Biochemist: The target is ubiquitin-conjugating enzyme E2 U, isoform 5, from Homininae: MHGRAYLLLHRDFCDLKENNYKGITAKPVSEDMMEWEVEIEGLQNSVWQGLVFQLTIHFTSEYNYAPPVVKFITIPFHPNVDPHTGQPCIDFLDNPEKWNTNYTLSSILLALQVMLSNPVLENPVNLEAARILVKDESLYRTILRLFNRPLQMKDDSQELPKDPRKCISAQSSKFHWTVLQMEENGSTASERMEFKMKNLSLEAA

The starting binder is a 113-residue nanobody: EVQLVESGGGVVQPGGSLRLSCVASRIIIRDNRMAWYRQTPGNQRDWLATINTRGGAWYADSVKGRFTVSRDNAKNTVYLQMNSLRPEDTALYYCRDDWYDYWGQGTLVTVSS

In silico complex, binder last:
């Protein structure tokens, strides 16, 4: 007998696989579907472009009345990720007033992609990362490429990947498609609540 | 071995209050999201409340406004303040560590006149 959280995640996993969002890979790693391994590629035209966030998501039986717990497999050098715990500081995960039962697995993953790709510099939980990003973005990008390599896709035989299959125009097109897909597939007409990126407290890099 | 030990259960009249405690040993819960559940015989455990590491809290609709979850990291303890208790709140109450999936043995709350 499976509870509410399992049924929601099973349905949402099927939806996620059918949509095949670019730059997002997620799979359950437990039989009860409560533990997930996730890889999220940074968005086009962000400081994280071409890099990969590797994280775990832990759901519990109170999902989706409460959000899941998100932790990084390797803690990224990122203004909005706690450098000691590896937990991201994201308002829909941390502020009870911002969590909404209309979030689905896909919308959570897409929201994470946007939020993590575009660091918020106000009141950062990692001050060092924020200061370097503000003071010298070129240096920040260099640090990311050199010291956050475990967050990139596999294949270290080449320096920084100039991945031709993720060319800028194709990546941008797939990003727009992914956002439109989320808005269309993540809600009914009455639930098409305009989950535009504003509700995710996101800013352009 | 890791243990979560609930206490503070007992018999109380309808409308009364109880405060449950969950003390952890051999694990530091400061960095973990913690939750309270309850169970009646023959039923699955029902989620009641969750508290994250920053003190943000979520509640099941059945207890919202009556129950308050809190934590004292210095004492490695999570609390559940239960007010306006009803006979249907009679259950075995468990705390849980949401990251490592540890459960306590439970403390019994009985609400009857």
């Amino acid at each position: 007998m499976h509870g509410r959280a399992y049924l929601l995640l099973h349905r949402d996993f099927c939806d996620l696989k059918e949509n095949n969002y670019k730059g997002i890979t997620a799979k359950p790693v437990s039989e009860d579907m409560m533990e997930w391994e996730v890889e999220i590629e940074g968005l086009q035209n962000s400081v994280w472009q071409g890099l990969v966030f590797q994280l775990t998501i832990h759901f519990t039986s109170e999902y989706n009345y409460a959000p899941p717990v998100v932790k990084f497999i390797t803690i990224p050098f990122h203004p909005n990720v706690d450098p000691h715990t590896g937990q991201p500081c994201i308002d829909f995960l941390d502020n009870p007033e911002k969590w909404n039962t209309n979030y689905t697995l896909s919308s959570i993953l897409l929201a994470l992609q946007v939020m993590l790709s575009n660091p918020v510099l106000e009141n950062p939980v990692n001050l060092e990362a924020a200061r370097i990003l503000v003071k010298d973005e070129s240096l920040y990008r260099t640090i990311l490429r050199l010291f956050n390599r475990p967050l990139q896709m596999k294949d270290d035989s080449q320096e920084l990947p100039k991945d031709p299959r993720k060319c800028i125009s194709a990546q941008s097109s797939k990003f727009h498609w992914t956002v439109l897909q989320m808005e269309e597939n993540g809600s009914t007409a009455s639930e098409r609540m305009e989950f535009k990126m504003k509700n995710l407290s996101l800013e352009a890099a | 071995e890791v243990q979560l030990v609930e206490s503070g259960g007992g018999v109380v009249q309808p409308g009364g209050s109880l405060r449950l405690s969950c003390v952890a040993s051999r694990i530091i819960i400061r960095d973990n999201r913690m939750a309270w559940y309850r169970q009646t015989p023959g039923n699955q455990r029902d989620w009641l409340a969750t508290i994250n590491t920053r003190g943000g809290a979520w509640y099941a609709d059945s207890v919202k406004g009556r129950f308050t979850v809190s934590r004292d990291n210095a004492k490695n303890t999570v609390y559940l303040q239960m007010n306006s208790l009803r006979p249907e709140d009679t259950a075995l109450y468990y705390c849980r560590d949401d990251w490592y999936d540890y459960w306590g043995q439970g403390t019994l709350v009985t609400v009857s006149s």

Where does it sit?

Structural biologist: Its CDRs and two framework residues cover target strands bearing His58, Val69 and Lys71, loops bearing Glu62, Pro67 and Gln87, and a helical patch around Asp94. Numbering is sequential along each chain, with no antibody scheme. Every structure and binding outcome here is a prediction, with no measured affinity behind it. Each step is compared with the parent sequence, the best design so far.

Biochemist: We begin with serine in place of Asn32, lysine in place of Arg54 and glycine in place of Arg96. In CDR2, Arg54 rests against the target's Cys89 and forms a salt bridge with Asp94; the other two only graze the target. What happens to binding?

Structural biologist: It is predicted to weaken. Lysine keeps the salt bridge but loses the packing, the other two make no steady contact, and binder Asp31 loses its backbone hydrogen bond to target Gln87. Charge alone may not replace arginine's broad tip, though three replacements share the blame.

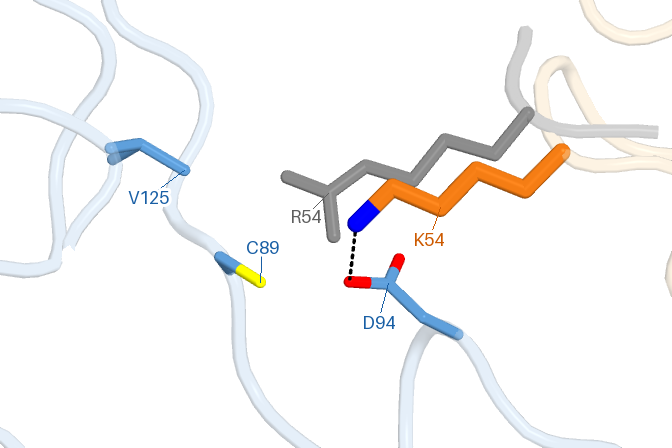
Lysine in place of Arg54 near target Cys89 and Asp94, with the old side chain gray, the new one orange and target residues blue. Dashes in these pictures mark polar contacts in a single prediction; the text goes by what most predictions agree on, which may be fewer bonds.

Biochemist: CDR3's Asp98 lies against target Thr60, close to the like charge of Glu62. Is binding gained or reduced with asparagine in its place?

Structural biologist: Greatly reduced, by prediction, with no reliable docking arrangement. Removing a repulsion might seem helpful, and the contacts don't explain the loss.

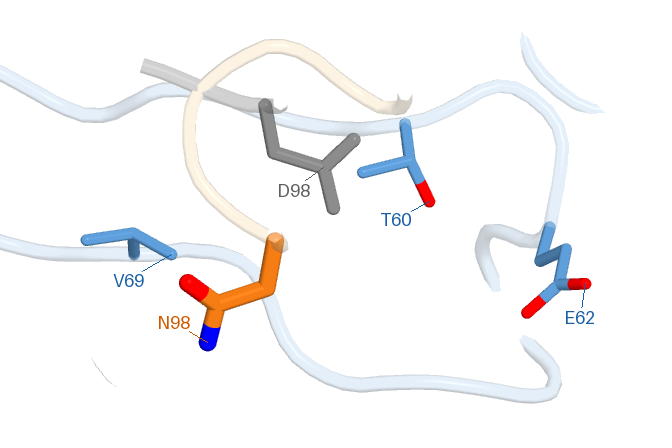
Asparagine in place of Asp98, with target Thr60, Glu62 and Val69.

Biochemist: CDR2's Trp58 covers the target's Ala66, Pro67 and Pro96. With glutamate in its place, is the variant better, worse or tied?

Structural biologist: Far worse in the prediction, which finds no convincing complex. Prolines stack well against aromatic rings, so a charged side chain probably suits this patch poorly.

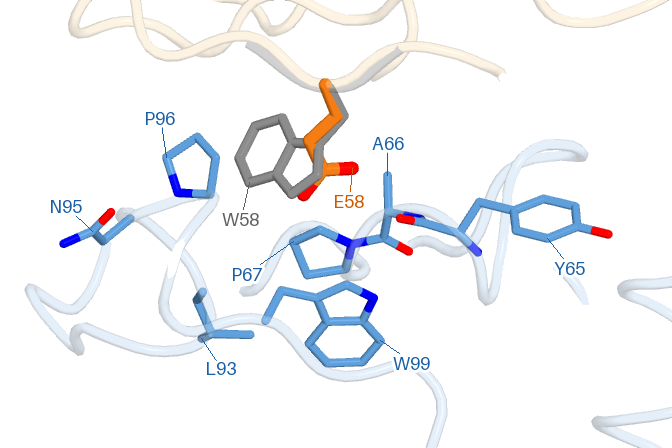
Glutamate in place of Trp58, laid onto the parent's pose near target Ala66, Pro67 and Pro96.

Biochemist: Take leucine in place of Arg54, the partner of target Cys89 and Asp94. Is the effect on affinity positive, negative or null?

Structural biologist: Strongly negative, as computed, and the binder's placement becomes uncertain. Leucine cannot pair with Asp94, which suggests that the charge matters.

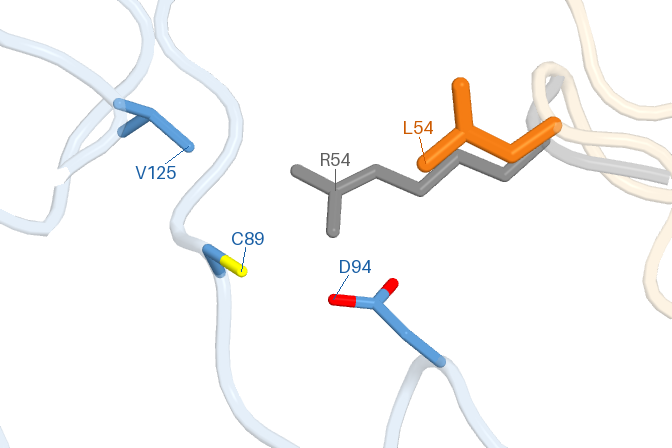
Leucine in place of Arg54, laid onto the parent's pose near target Cys89 and Asp94.

Biochemist: Now tyrosine in place of Arg33, phenylalanine in place of Ala57 and tyrosine in place of the binder's Trp99. CDR1's Arg33 bonds to target Thr60, Glu62 and the Pro67 backbone, and touches Val69. Ala57 brushes Pro96, while CDR3's Trp99 lies on His58, Val69 and Lys71. What follows for binding?

Structural biologist: It is expected to become much weaker, with no dependable pose. Losing arginine's polar network is a plausible cause, but no replacement is isolated.

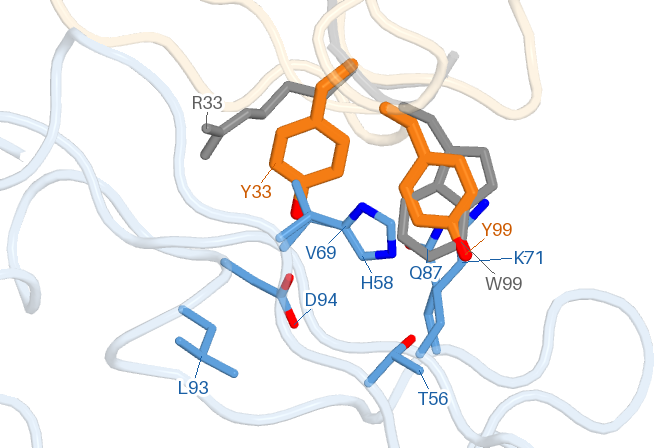
Tyrosines in place of binder Arg33 and Trp99, laid onto the parent's pose near target His58, Val69 and Lys71.

Biochemist: Next come lysine in place of Arg33, glycine in place of Thr50 and asparagine in place of Asp98. The first two bond to target Glu62, and Asp98 sits near it. A gain or a reduction?

Structural biologist: A large predicted reduction, without a credible complex. Asn98 alone does as much, so this says little about the other two.

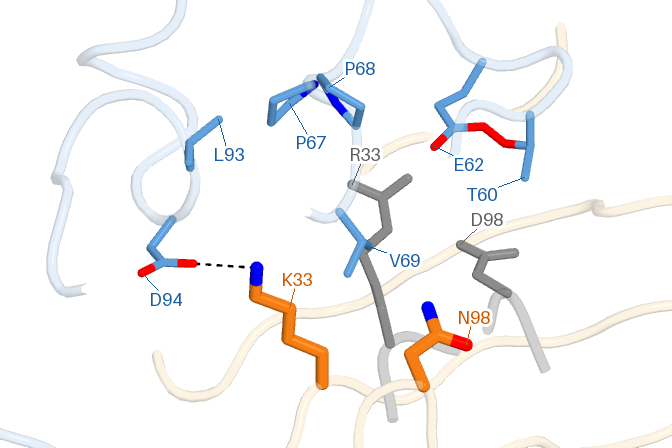
Lysine in place of Arg33 and asparagine in place of Asp98, near target Thr60, Glu62 and Pro67.

Biochemist: How would you label tyrosine in place of Trp58, the ring over target Ala66, Pro67 and Pro96?

Structural biologist: Worse, as modelled. The binder shifts, and tyrosine hydrogen-bonds to target Asp94 and touches Asn95 and Lys166. Binder Arg33 leaves Glu62, Pro67 and Val69 for Leu93 and Asp94. Tryptophan's larger ring apparently helps hold the original arrangement.

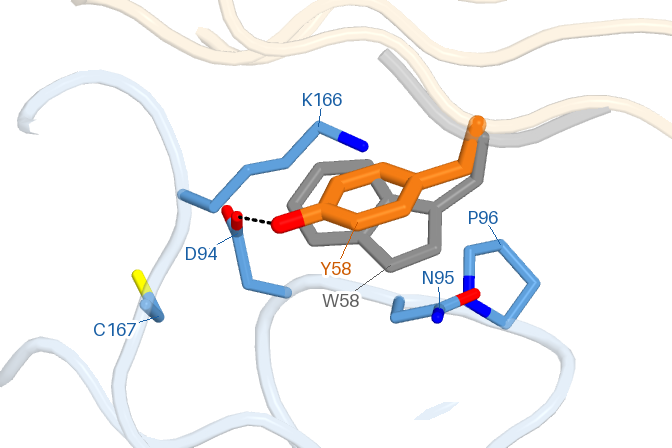
Tyrosine in place of Trp58 near target Asp94, Asn95 and Lys166, with the old binder laid onto the new pose.

Biochemist: Consider serine in place of Asp31, glycine in place of Ala57 and tyrosine in place of Arg96. CDR1's Asp31 touches target Thr85 and bonds through its backbone to Gln87; the others make glancing contacts. Which way does affinity move?

Structural biologist: Sharply downward in the prediction, and no pose is trustworthy. The modest original contacts don't identify a cause.

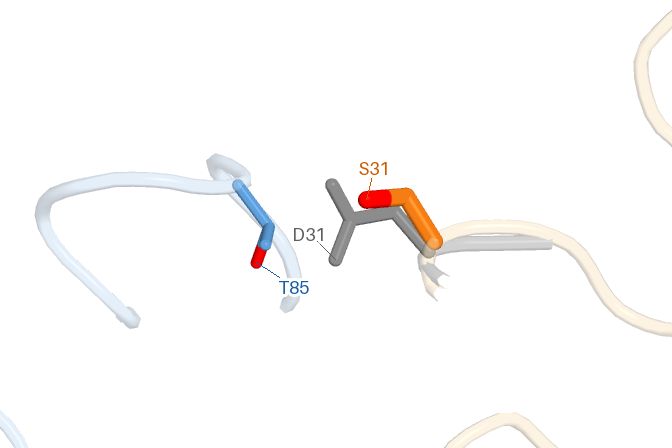
Serine in place of Asp31, laid onto the parent's pose beside target Thr85.

Biochemist: What is the consequence of leucine in place of Arg33, tyrosine in place of Asn52 and leucine in place of Arg96? Arg33 holds target Glu62 and its neighbours, CDR2's Asn52 bonds to the Asp94 backbone, and Arg96 skims Thr60.

Structural biologist: Predicted binding becomes much weaker, with no settled placement. Leucine cannot make Arg33's bonds and tyrosine may crowd position 52, but their effects can't be separated.

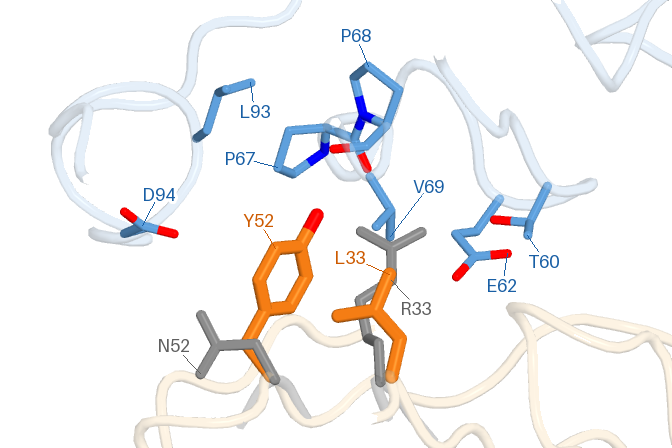
Leucine in place of Arg33 and tyrosine in place of Asn52, laid onto the parent's pose near target Glu62 and Asp94.

Biochemist: And threonine alone in place of Asn52, which bonds to the target's Asp94 backbone: is binding gained or reduced?

Structural biologist: Gained, by prediction, so this becomes the parent sequence. Threonine nestles against Asp94, and binder Trp58 adds contacts with the target's Asn95 and Trp99, though binder Tyr37 loses a hydrogen bond to Ser61. The shorter side chain may let CDR2 settle closer.

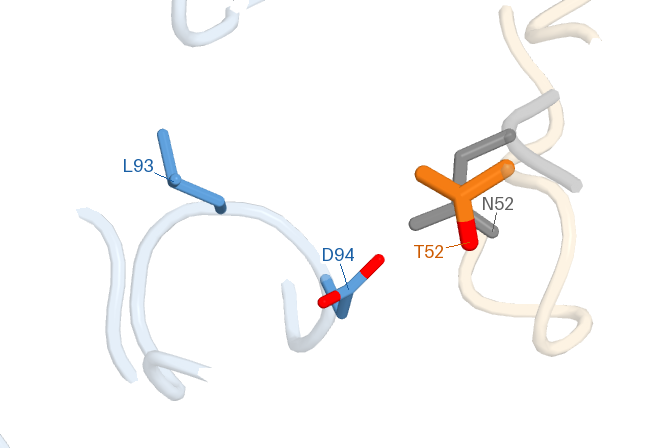
Threonine in place of Asn52, beside target Leu93 and Asp94.

Biochemist: Now tyrosine in place of Arg30, leucine in place of Gly56 and tyrosine in place of Trp58. Arg30 has no steady partner, Gly56 grazes target Asp94 and Pro96, and Trp58 spans the proline patch. Better, worse or a tie?

Structural biologist: Far worse, as computed, with no reliable pose. Tyr58 is already unfavorable alone, and leucine may lack room where glycine sits.

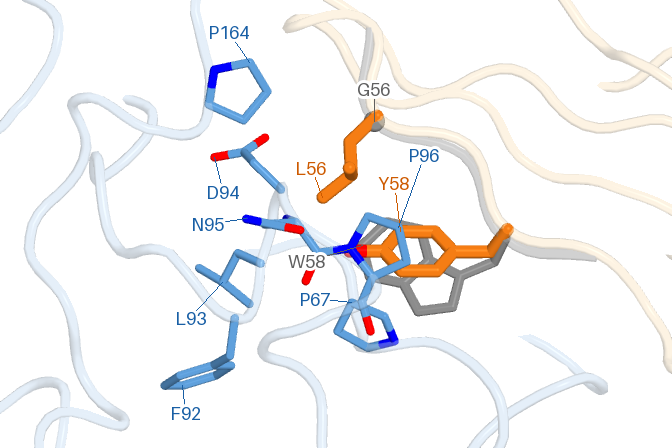
Tyrosine in place of Trp58 and leucine in place of Gly56, laid onto the parent's pose near target Pro67, Asp94 and Pro96.

Biochemist: Take tyrosine in place of Asp31, aspartate in place of Gly55 and serine in place of Asp101. Only Asp31 has steady contacts, with target Thr85 and Gln87. Is the effect positive, negative or null?

Structural biologist: Positive in the prediction, and all three enter the parent sequence. Tyr31 keeps Thr85 and trades Gln87 for a hydrogen bond to the target's Asp155 backbone. Asp55 brushes Lys162, and Ser101 has no steady partner. Binder Thr52 gains a hydrogen bond to Asp94 and Tyr37 recovers Ser61, while binder Trp99 loses its Gln87 contact and a backbone bond to Lys71. The gain may come from that resettling; no single replacement can claim it.

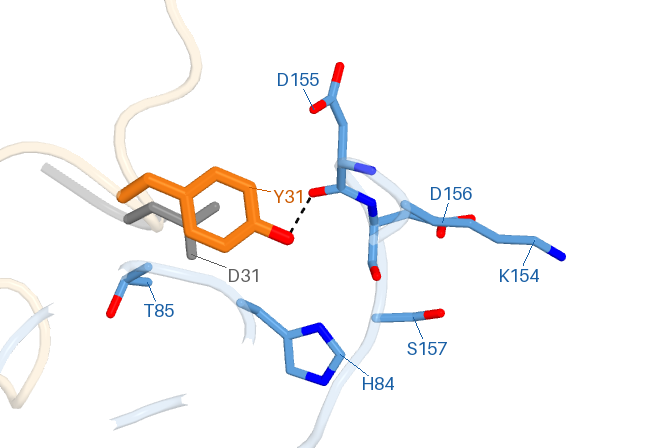
Tyrosine in place of Asp31, near target Thr85 and Asp155.

Biochemist: Next are glutamate in place of Arg54, serine in place of Trp58 and tyrosine in place of binder Trp99. Arg54 now pairs with target Asp82 and Asp94, Trp58 covers the prolines, and Trp99 lies across the strands at His58. What does that do to binding?

Structural biologist: It is expected to weaken greatly, and no convincing complex emerges. Glutamate would face two acids and serine would uncover the prolines; either could be enough.

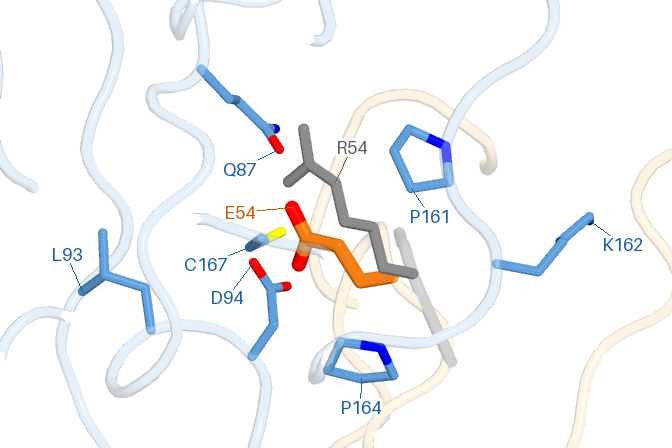
Glutamate in place of Arg54, laid onto the parent's pose near target Asp94, Lys162 and Cys167.

Biochemist: CDR2's Asp55 only skims target Lys162. Do we gain or lose with tyrosine in its place?

Structural biologist: We lose heavily, by prediction. Tyrosine lies against target Asp94 and Asn95, but binder Arg54 loses Cys89 and Cys167, and Arg33 its hydrogen bond to Thr60. Glycine and aspartate both fit here, so the ring's bulk probably displaces more useful contacts.

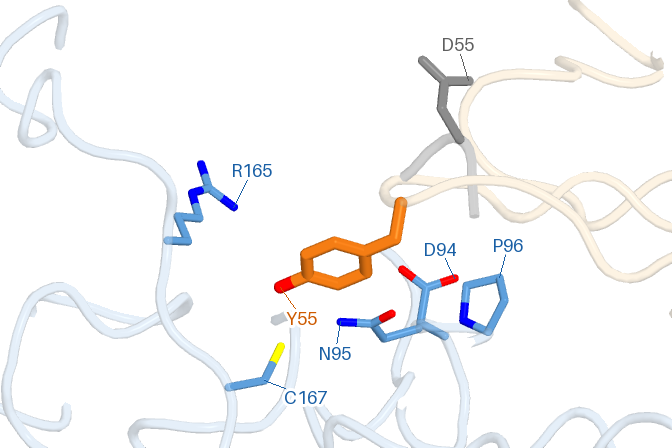
Tyrosine in place of Asp55 near target Asp94 and Asn95, with the old binder laid onto the new pose.

Biochemist: Tyr31 touches target Thr85 and bonds to the Asp155 backbone. How does asparagine in its place rate?

Structural biologist: Better, as modelled, and it joins the parent sequence. Asn31 keeps Thr85 and restores the backbone bond to Gln87. Asp31 made those contacts too, so a compact side chain may suit this spot, while the reach to Asp155 appears dispensable.

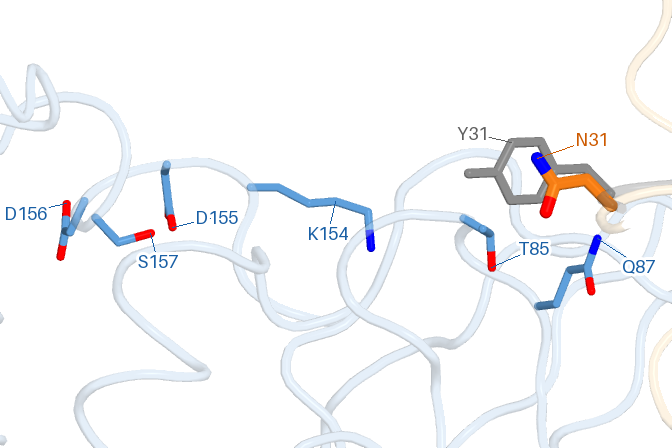
Asparagine in place of Tyr31, near target Thr85, Gln87 and Asp155.

Biochemist: Consider asparagine in place of Thr52, valine in place of Thr53 and tyrosine in place of binder Trp99. The threonines hydrogen-bond to target Asp94 and Gln87 respectively, and Trp99 covers Thr56, His58, Val69 and Lys71. What is the effect on affinity?

Structural biologist: Negative, as computed. Asn52 bonds to the Asp94 backbone, Val53 merely touches Gln87, and Tyr99 gains a hydrogen bond to Thr56 but loses Val69. Binder Trp58 also lets go of the target's Asn95 and Trp99, reversing its gains with Thr52. Several small losses probably add up.

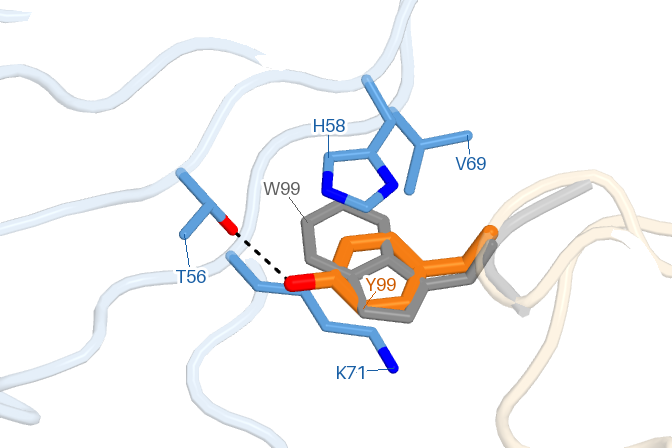
Tyrosine in place of binder Trp99 near target Thr56, His58 and Lys71, with the old binder laid onto the new pose.

Biochemist: CDR2's Thr50 hydrogen-bonds to target Glu62. What happens to binding with arginine in its place?

Structural biologist: It is predicted to become much weaker. Arg50 forms a salt bridge with Glu62, but binder Arg33 loses both Glu62 and Thr60, and Thr53 loses Gln87. The new arginine seems to compete with one already well placed.

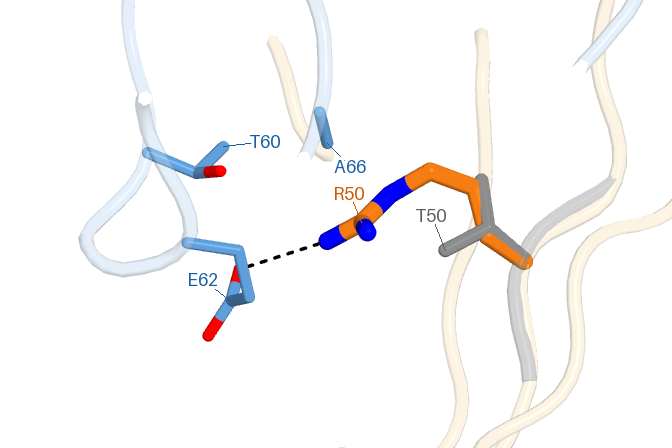
Arginine in place of Thr50 near target Thr60 and Glu62, with the old binder laid onto the new pose.

Biochemist: Now aspartate in place of Asn31, asparagine in place of Thr52 and tyrosine in place of binder Trp99. These touch the target at Thr85 and Gln87, at Asp94, and along the strands, respectively. Is binding gained or reduced?

Structural biologist: Greatly reduced, in the prediction. Asp31 only grazes Lys71 and Gln87, Asn52 bonds to Asp94 and the Pro164 backbone, and Tyr99 holds His58 and Val69 but not Thr56 or Lys71. Binder Arg33, Thr53 and Arg54 each lose a contact, suggesting a broadly loosened interface with no single cause isolated.

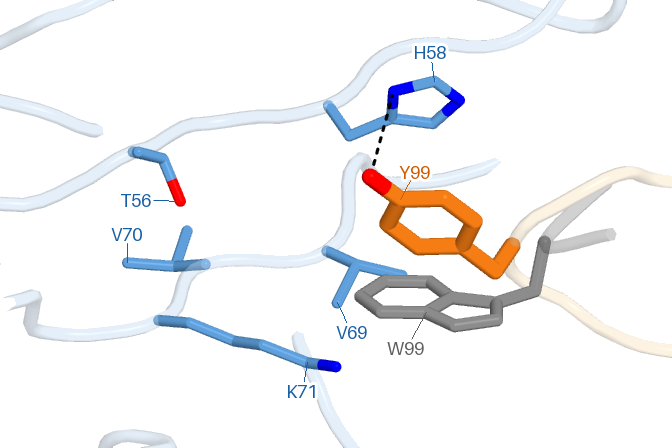
Tyrosine in place of binder Trp99, near target His58, Val69 and Lys71.

Biochemist: Which design is best overall?

Structural biologist: The one carrying Asn31, Thr52, Asp55 and Ser101, predicted to bind far better than the start, with a confidently modelled interface: EVQLVESGGGVVQPGGSLRLSCVASRIIIRNNRMAWYRQTPGNQRDWLATITTRDGAWYADSVKGRFTVSRDNAKNTVYLQMNSLRPEDTALYYCRDDWYSYWGQGTLVTVSS

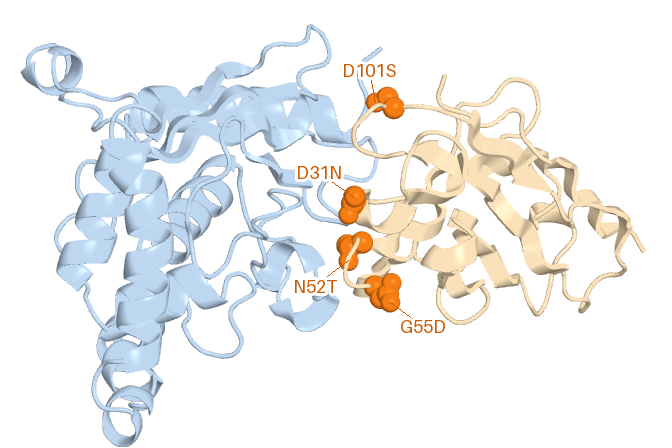
The final complex, with the target pale blue, the binder pale orange and side chains that differ from the start as orange spheres.

Biochemist: So what does this target want from a binder?

Structural biologist: The predictions favor a polar network around target Glu62, supplied by binder Arg33, Tyr37 and a small hydroxyl-bearing Thr50, with Trp47 packed alongside. They favor tryptophan at binder position 58 over the target's prolines, and arginine at 54 and threonine at 52 beside Asp94. Near Gln87, they favor a compact asparagine at 31, with Thr53 supplying another hydrogen bond. Binder Trp99 over the strands looks worth keeping, although it, like Arg33 and Thr53, is only ever replaced in combination.

They disfavor neutralizing binder Asp98, removing the positive charge at 54, shrinking the ring at 58, putting a bulky ring at 55 or adding a second arginine at Glu62. In these models, an attractive new contact is a poor trade when it displaces the ones already holding the interface together.